The binder covered a mostly helical surface of ribonuclease VapC from Halobacteria, where leucine and valine side chains lay among polar and acidic ones, with a short stretch of strand at one edge.

Target sequence: MFVDTNALFAYFYRGSSQHDEARVAIEAIGDGELPYNPLVTNQYVLDEVVTLLLSRADCRAAHEALETILNEPTFRVLDVSPGLVEHAIEQFRRYDDQAISLTDHVIAVQADERGIDHLFTYDGDFRTFGITVVPHSA

Starting minibinder, 69 residues: MSEEELRKQYIIAMALARMIRFLEKNPEKTKNPELVDGIREMLEYYRKRNGPYRDYIEYLQERLEELAA

Modelled complex:
């Protein structure tokens, strides 16, 4: 299952309103209680999460996120190749009337290329790409 | 060093560079000693453990001390 910036931010930032839900879900995946291991993300998402934690929390939270995402077997960080970015830019141009970030387009294209059908996010905008959003599947 | 470990070390180095760039773009944050000390500790931690990017991390340490001065 893919995981995006706001879900990881919720997991690492104790001040997030989704923190308790994200913590329970991600820990259950890591412990093998849920079938979504590994949680897949990419270098763009990692960069965004670290930047948000520096801005909204502190350096300790940013360091914890970096170490956990890179070293825990629960997580897998994919490369963002130039070809992937090119495809994401093409999609971004097609959806230019929507407030969807380039990083979100990169996630959608990469998930499709990898055959990943589920995304752990609190951002409903991803439903635009036909990916199944978790935890709120409605 | 494995290819996967080398890749992880590259990702770490870029994250550390992002922390320095964040301070460059938000100079008021350099007056927060907890933030500056935290970044200083992270840079030293990875400098001690990160062979292929050690010189780059030392450059980032120099930048941090310039920004915090």
């Amino acid at each position: 299952m893919f995981v995006d910036t706001n879900a990881l931010f919720a997991y690492f930032y104790r001040g997030s309103s989704q923190h308790d839900e994200a913590r329970v879900a991600i820990e259950a995946i890591g412990d093998g209680e849920l079938p979504y291991n590994p949680l897949v993300t990419n270098q763009y998402v990692l960069d965004e999460v670290v930047t948000l934690l520096l801005s909204r929390a502190d350096c300790r939270a940013a360091h914890e996120a970096l170490e956990t995402i890179l070293n825990e077997p629960t997580f897998r960080v994919l490369d963002v190749s130039p070809g992937l970015v090119e495809h994401a830019i093409e999609q971004f141009r097609r959806y230019d009337d929507q407030a969807i970030s380039l990083t979100d387009h990169v996630i959608a294209v990469q998930a499709d290329e990898r055959g990943i059908d589920h995304l752990f996010t609190y951002d409903g905008d991803f439903r635009t790409f036909g990916i199944t959003v978790v935890p709120h599947s409605a | 060093m494995s290819e996967e470990e080398l890749r992880k070390q590259y990702i770490i180095a870029m994250a550390l560079a992002r922390m320095i760039r964040f301070l460059e773009k938000n100079p008021e944050k350099t007056k927060n000693p907890e933030l500056v000390d935290g970044i200083r500790e992270m840079l030293e931690y990875y400098r001690k453990r990160n062979g292929p990017y050690r010189d780059y991390i030392e450059y980032l340490q120099e930048r941090l001390e310039e920004l915090a001065a």

Helix 1 of the binder ran from target V77 and D79, past L70, L66 and D47, to L54 and S55. Helix 3 lay against target C59, H63 and E67. All structures and effects described here came from computation, and none was measured in an experiment. Each mutant was compared with the working design, meaning the best one up to that point, and every substitution was in the binder.

The first mutant, A15->T, changed a helix 1 alanine that rested against target L66. Predicted affinity increased, and the mutant became the working design. T15 kept that contact and also reached target V50, while binder F22, L35 and Y45 picked up contacts with target T51, L54 and H63, respectively. The branched threonine probably filled space that alanine had left open.

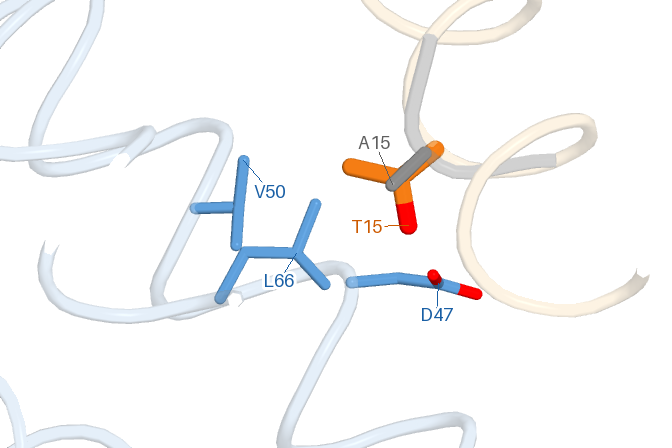
A15->T beside target D47, V50 and L66, with the old side chain in gray, the new one in orange and target residues in blue. Each close-up shows one of several predicted models, with close polar atoms joined by dashes; the description keeps to bonds found in a majority of the models.

M42->R replaced a helix 3 methionine lying against target C59 and H63. This mutant was expected to be a far weaker binder. It could not be placed reliably on the target, but a charged group was probably a poor replacement for a flexible, nonpolar side chain here.

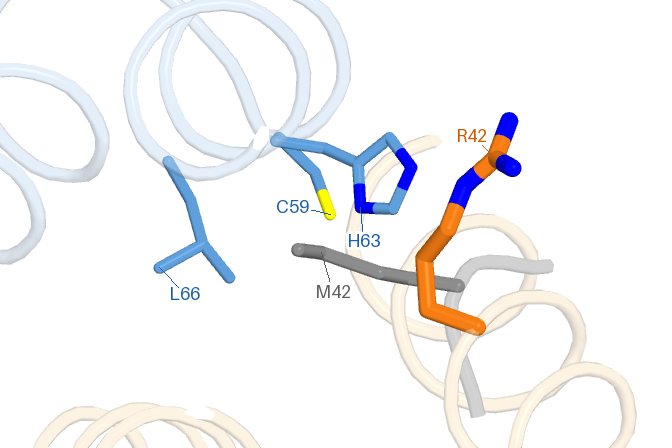
M42->R with target C59, H63 and L66.

In Y45->H, a smaller ring replaced the helix 3 tyrosine that touched target H63. Predicted affinity stayed about the same, and Y45 was retained. The histidine made no consistent contact with the target, which suggested that the tyrosine's contact contributed little.

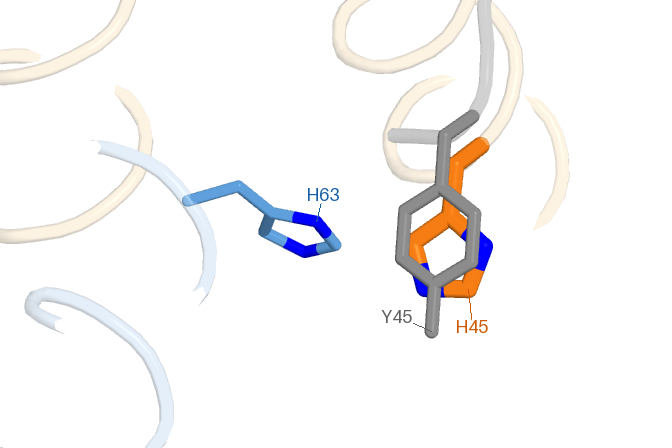
Y45->H near target H63.

R7->L removed a helix 1 arginine that formed a salt bridge with target D79 and a hydrogen bond to the backbone of target V77. The mutant was expected to bind about as well as the working design, which kept R7. The leucine leaned on target D79, binder I11 reached target V77, and binder T15 gained a hydrogen bond to target D47. These gains may have offset the lost polar interactions.

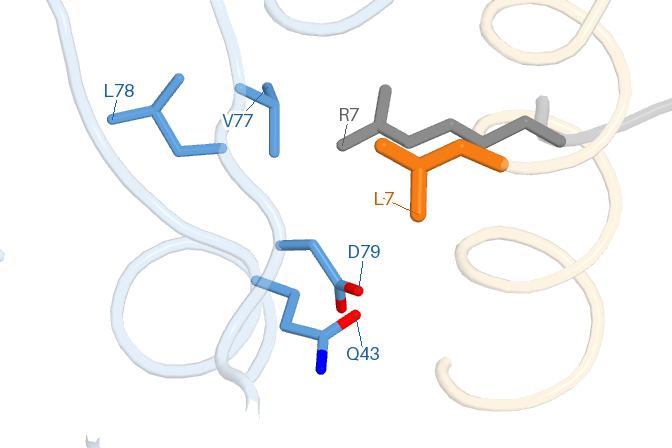
R7->L with target Q43, V77, L78 and D79.

K8->E reversed the charge of a helix 1 lysine that only grazed target L70 and N71. Predicted affinity decreased sharply, and no dependable bound arrangement emerged. The lysine's slight contacts did not explain so large a loss, although added negative charge may have been unfavorable near an acidic target.

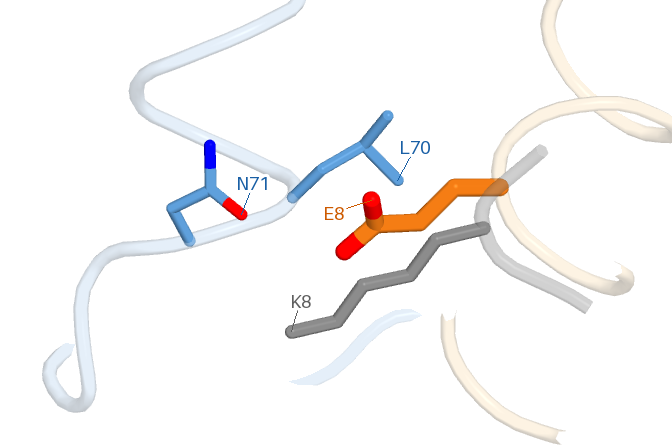
K8->E beside target L70 and N71.

One mutant combined F22->N in helix 1 with M42->V in helix 3. The phenylalanine had touched target T51, and the methionine target C59 and H63. The pair was expected to make a weaker binder. Its position on the target was uncertain. Both substitutions removed nonpolar bulk, a plausible cause, but their effects could not be separated.

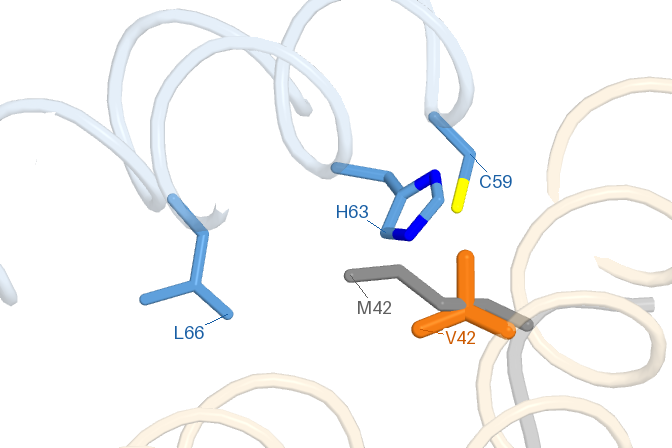
M42->V with target C59, H63 and L66.

R7->E put an acid in place of the arginine that bonded to target D79 and the V77 backbone. Predicted affinity decreased. The modelled complex was too uncertain to show new contacts, but glutamate would probably be repelled by target D79, a penalty that the neutral leucine had avoided.

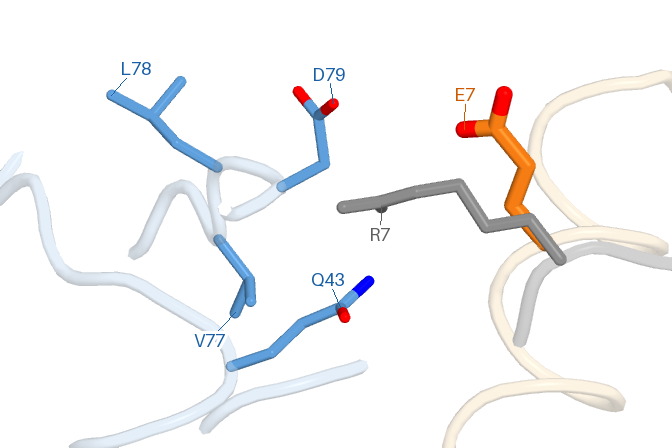
R7->E near target Q43, V77, L78 and D79.

M42->A trimmed the side chain that met target C59 and H63 to a methyl group. A large decrease in predicted affinity followed, with no well-defined complex. Taken with the arginine and valine mutants, this suggested that the site favored a long, uncharged side chain.

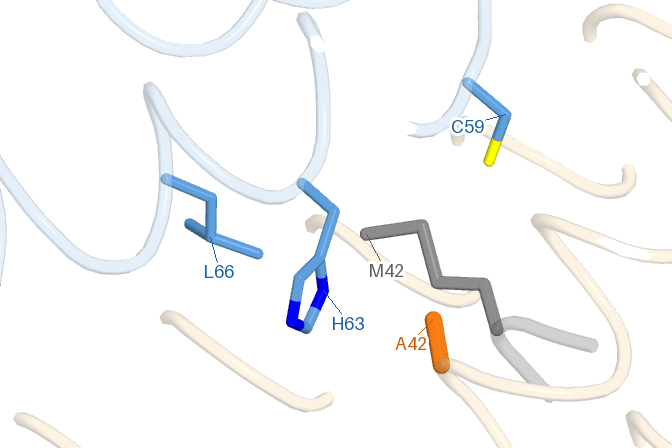
M42->A beside target C59, H63 and L66.

With R7->I, a branched nonpolar residue replaced the arginine that engaged target V77 and D79. The mutant was expected to be a weaker binder, and its placement was unreliable. Loss of the salt bridge alone was an unlikely explanation, since leucine had been tolerated. Isoleucine branches closer to the backbone and may have fitted this helical position less well.

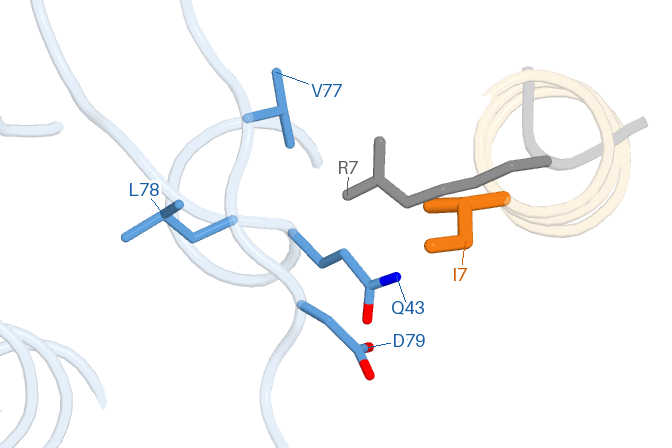
R7->I with target Q43, V77, L78 and D79.

G38->P changed a helix 3 glycine that brushed target C59. Predicted affinity decreased greatly. No trustworthy complex was obtained, but proline lacks the backbone hydrogen needed for helical hydrogen bonding and probably distorted the helix a turn before binder M42.

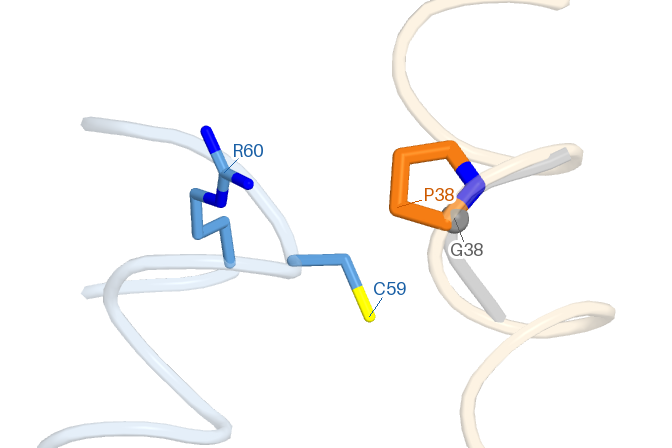
G38->P laid onto the earlier design's pose, beside target C59 and R60.

M14->L and M19->I were made together in helix 1. M14 had no consistent target contact, whereas M19 rested on target L54. This mutant was expected to be a far stronger binder, and both substitutions entered the working design. I19 touched target V50 as well as L54, L14 still had no lasting contact, and binder L35 lost its contact with target L54. A better nonpolar fit at position 19 was a plausible reason, though neither substitution was tested alone.

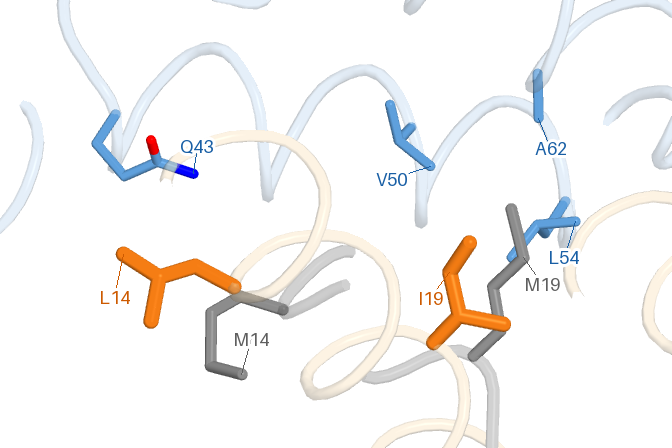
M19->I and M14->L with target Q43, V50, L54 and A62.

F22->L replaced the helix 1 ring that by then spanned target T51, L54 and S55. Predicted affinity decreased. The leucine reached only L54, so the broad aromatic face probably covered this patch better than a smaller aliphatic group could.

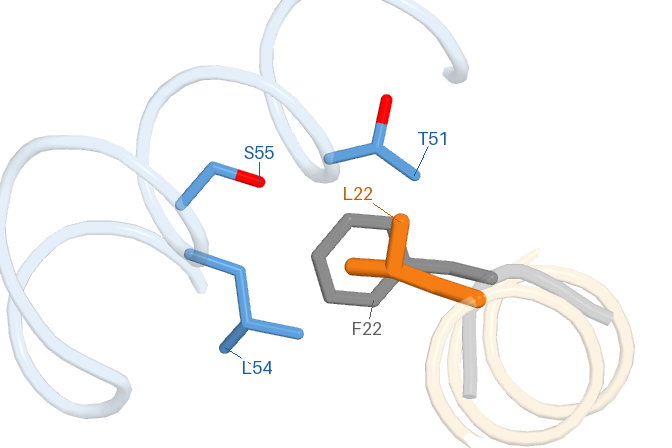
F22->L beside target T51, L54 and S55.

Y46->E changed a helix 3 tyrosine that lay against target H63, L66 and E67 and formed hydrogen bonds with H63 and E67. The result was expected to be a much weaker binder. Its contacts could not be assigned with confidence. Glutamate probably gave up the ring's packing while bringing a like charge close to target E67.

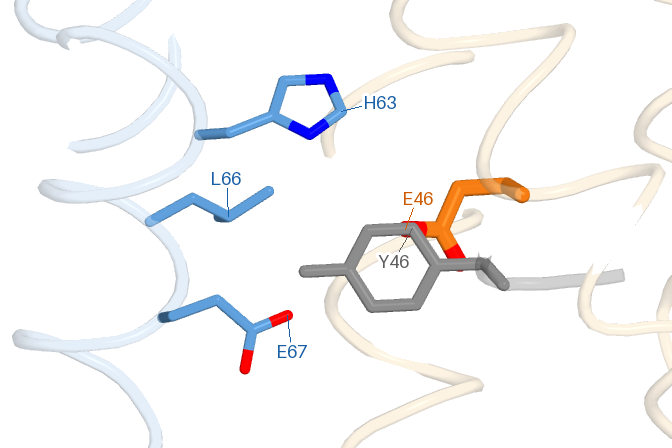
Y46->E with target H63, L66 and E67.

R18->A shortened a helix 1 arginine that lay against target D47 and formed a salt bridge with it. Predicted affinity increased greatly, and the substitution was carried into the working design. A18 still touched D47, without the salt bridge, and binder L35 regained its contact with target L54. These contacts did not fully explain the gain. The cost of confining and partly burying a long, charged side chain may have outweighed the benefit of the ion pair, and alanine also suits a helix well.

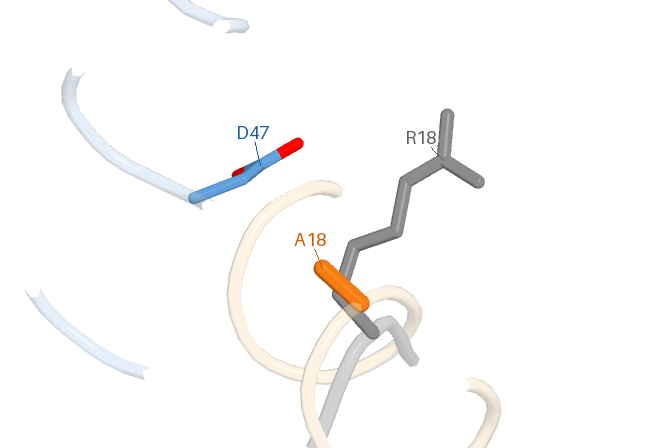
R18->A near target D47.

I11->H introduced a polar ring in helix 1, where isoleucine touched target L70 and V77. Predicted affinity was essentially unchanged, so I11 stayed. The histidine preserved both contacts and added hydrogen bonding to target Q43, while binder T15 formed a hydrogen bond with target D47. The new bonds may only have repaid the cost of taking polar groups out of water.

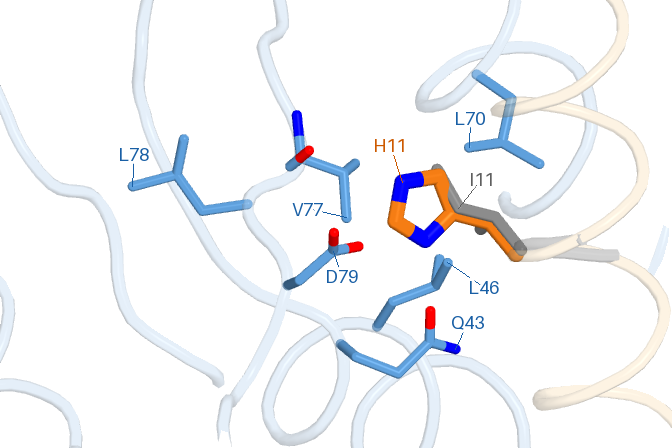
I11->H among target Q43, L46, L70 and V77.

I19->L was paired with R21->L in helix 1. I19 had sat against target V50 and L54, and R21 had made only glancing contact with target D47. Predicted affinity decreased steeply. L19 touched target V50, T51 and L54, L21 made no consistent contact, and binder T15 gained a hydrogen bond to target D47, but binder F22 lost its hold on target L54 and S55. The differently shaped L19 may have displaced F22, although the loss of R21 could also have been responsible.

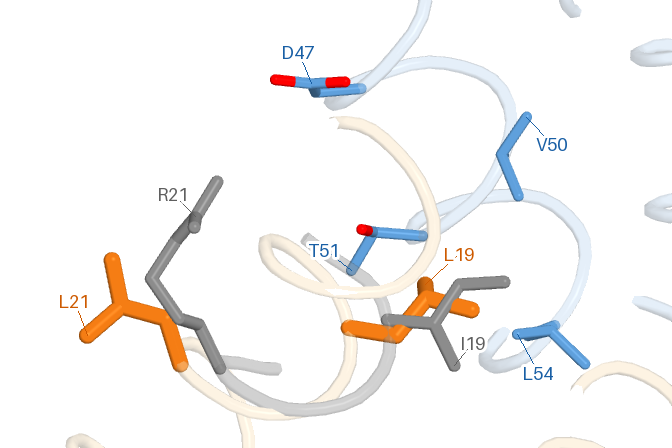
I19->L and R21->L with target D47, V50, T51 and L54.

The best design overall carried M14->L, A15->T, R18->A and M19->I, and was expected to be a far stronger binder than the starting design. In its confidently modelled interface, binder L14 touched target Q43, and binder T15 formed a hydrogen bond with the same residue.

Final sequence: MSEEELRKQYIIALTLAAIIRFLEKNPEKTKNPELVDGIREMLEYYRKRNGPYRDYIEYLQERLEELAA

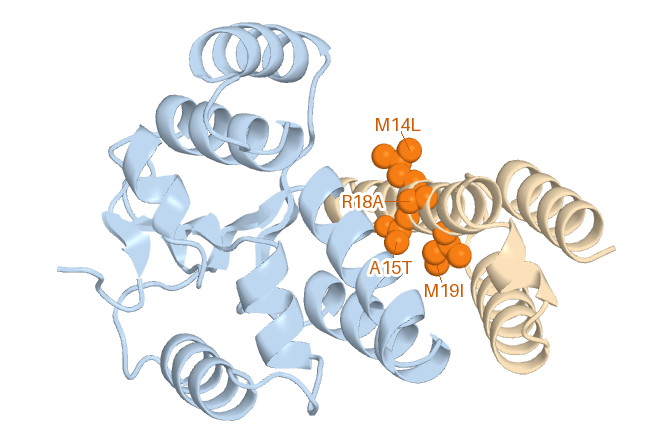
The whole final complex, with the target in pale blue, the binder in pale orange and the side chains that differ from the start as orange spheres.

Overall, the predictions favored a binder that fitted closely over target V50, L54, L66 and L70. On helix 1, that meant a small branched residue at position 15, isoleucine at 19 (tested together with leucine at 14), an aromatic ring at 22, and alanine in preference to arginine at 18, opposite target D47. On helix 3, they favored a long, uncharged methionine at 42 against target C59 and H63, and a tyrosine at 46 that could both pack and form hydrogen bonds with target H63 and E67. There was more latitude at binder positions 7 (arginine or leucine), 11 (isoleucine or histidine) and 45 (tyrosine or histidine).

The predictions disfavored glutamate at binder positions 7, 8 and 46, isoleucine at 7, proline at 38, a short or charged residue at 42, a smaller side chain at 22, and the pairing of leucines at 19 and 21. On this surface, side-chain shape and nonpolar fit appeared to count for more than additional hydrogen bonds or salt bridges.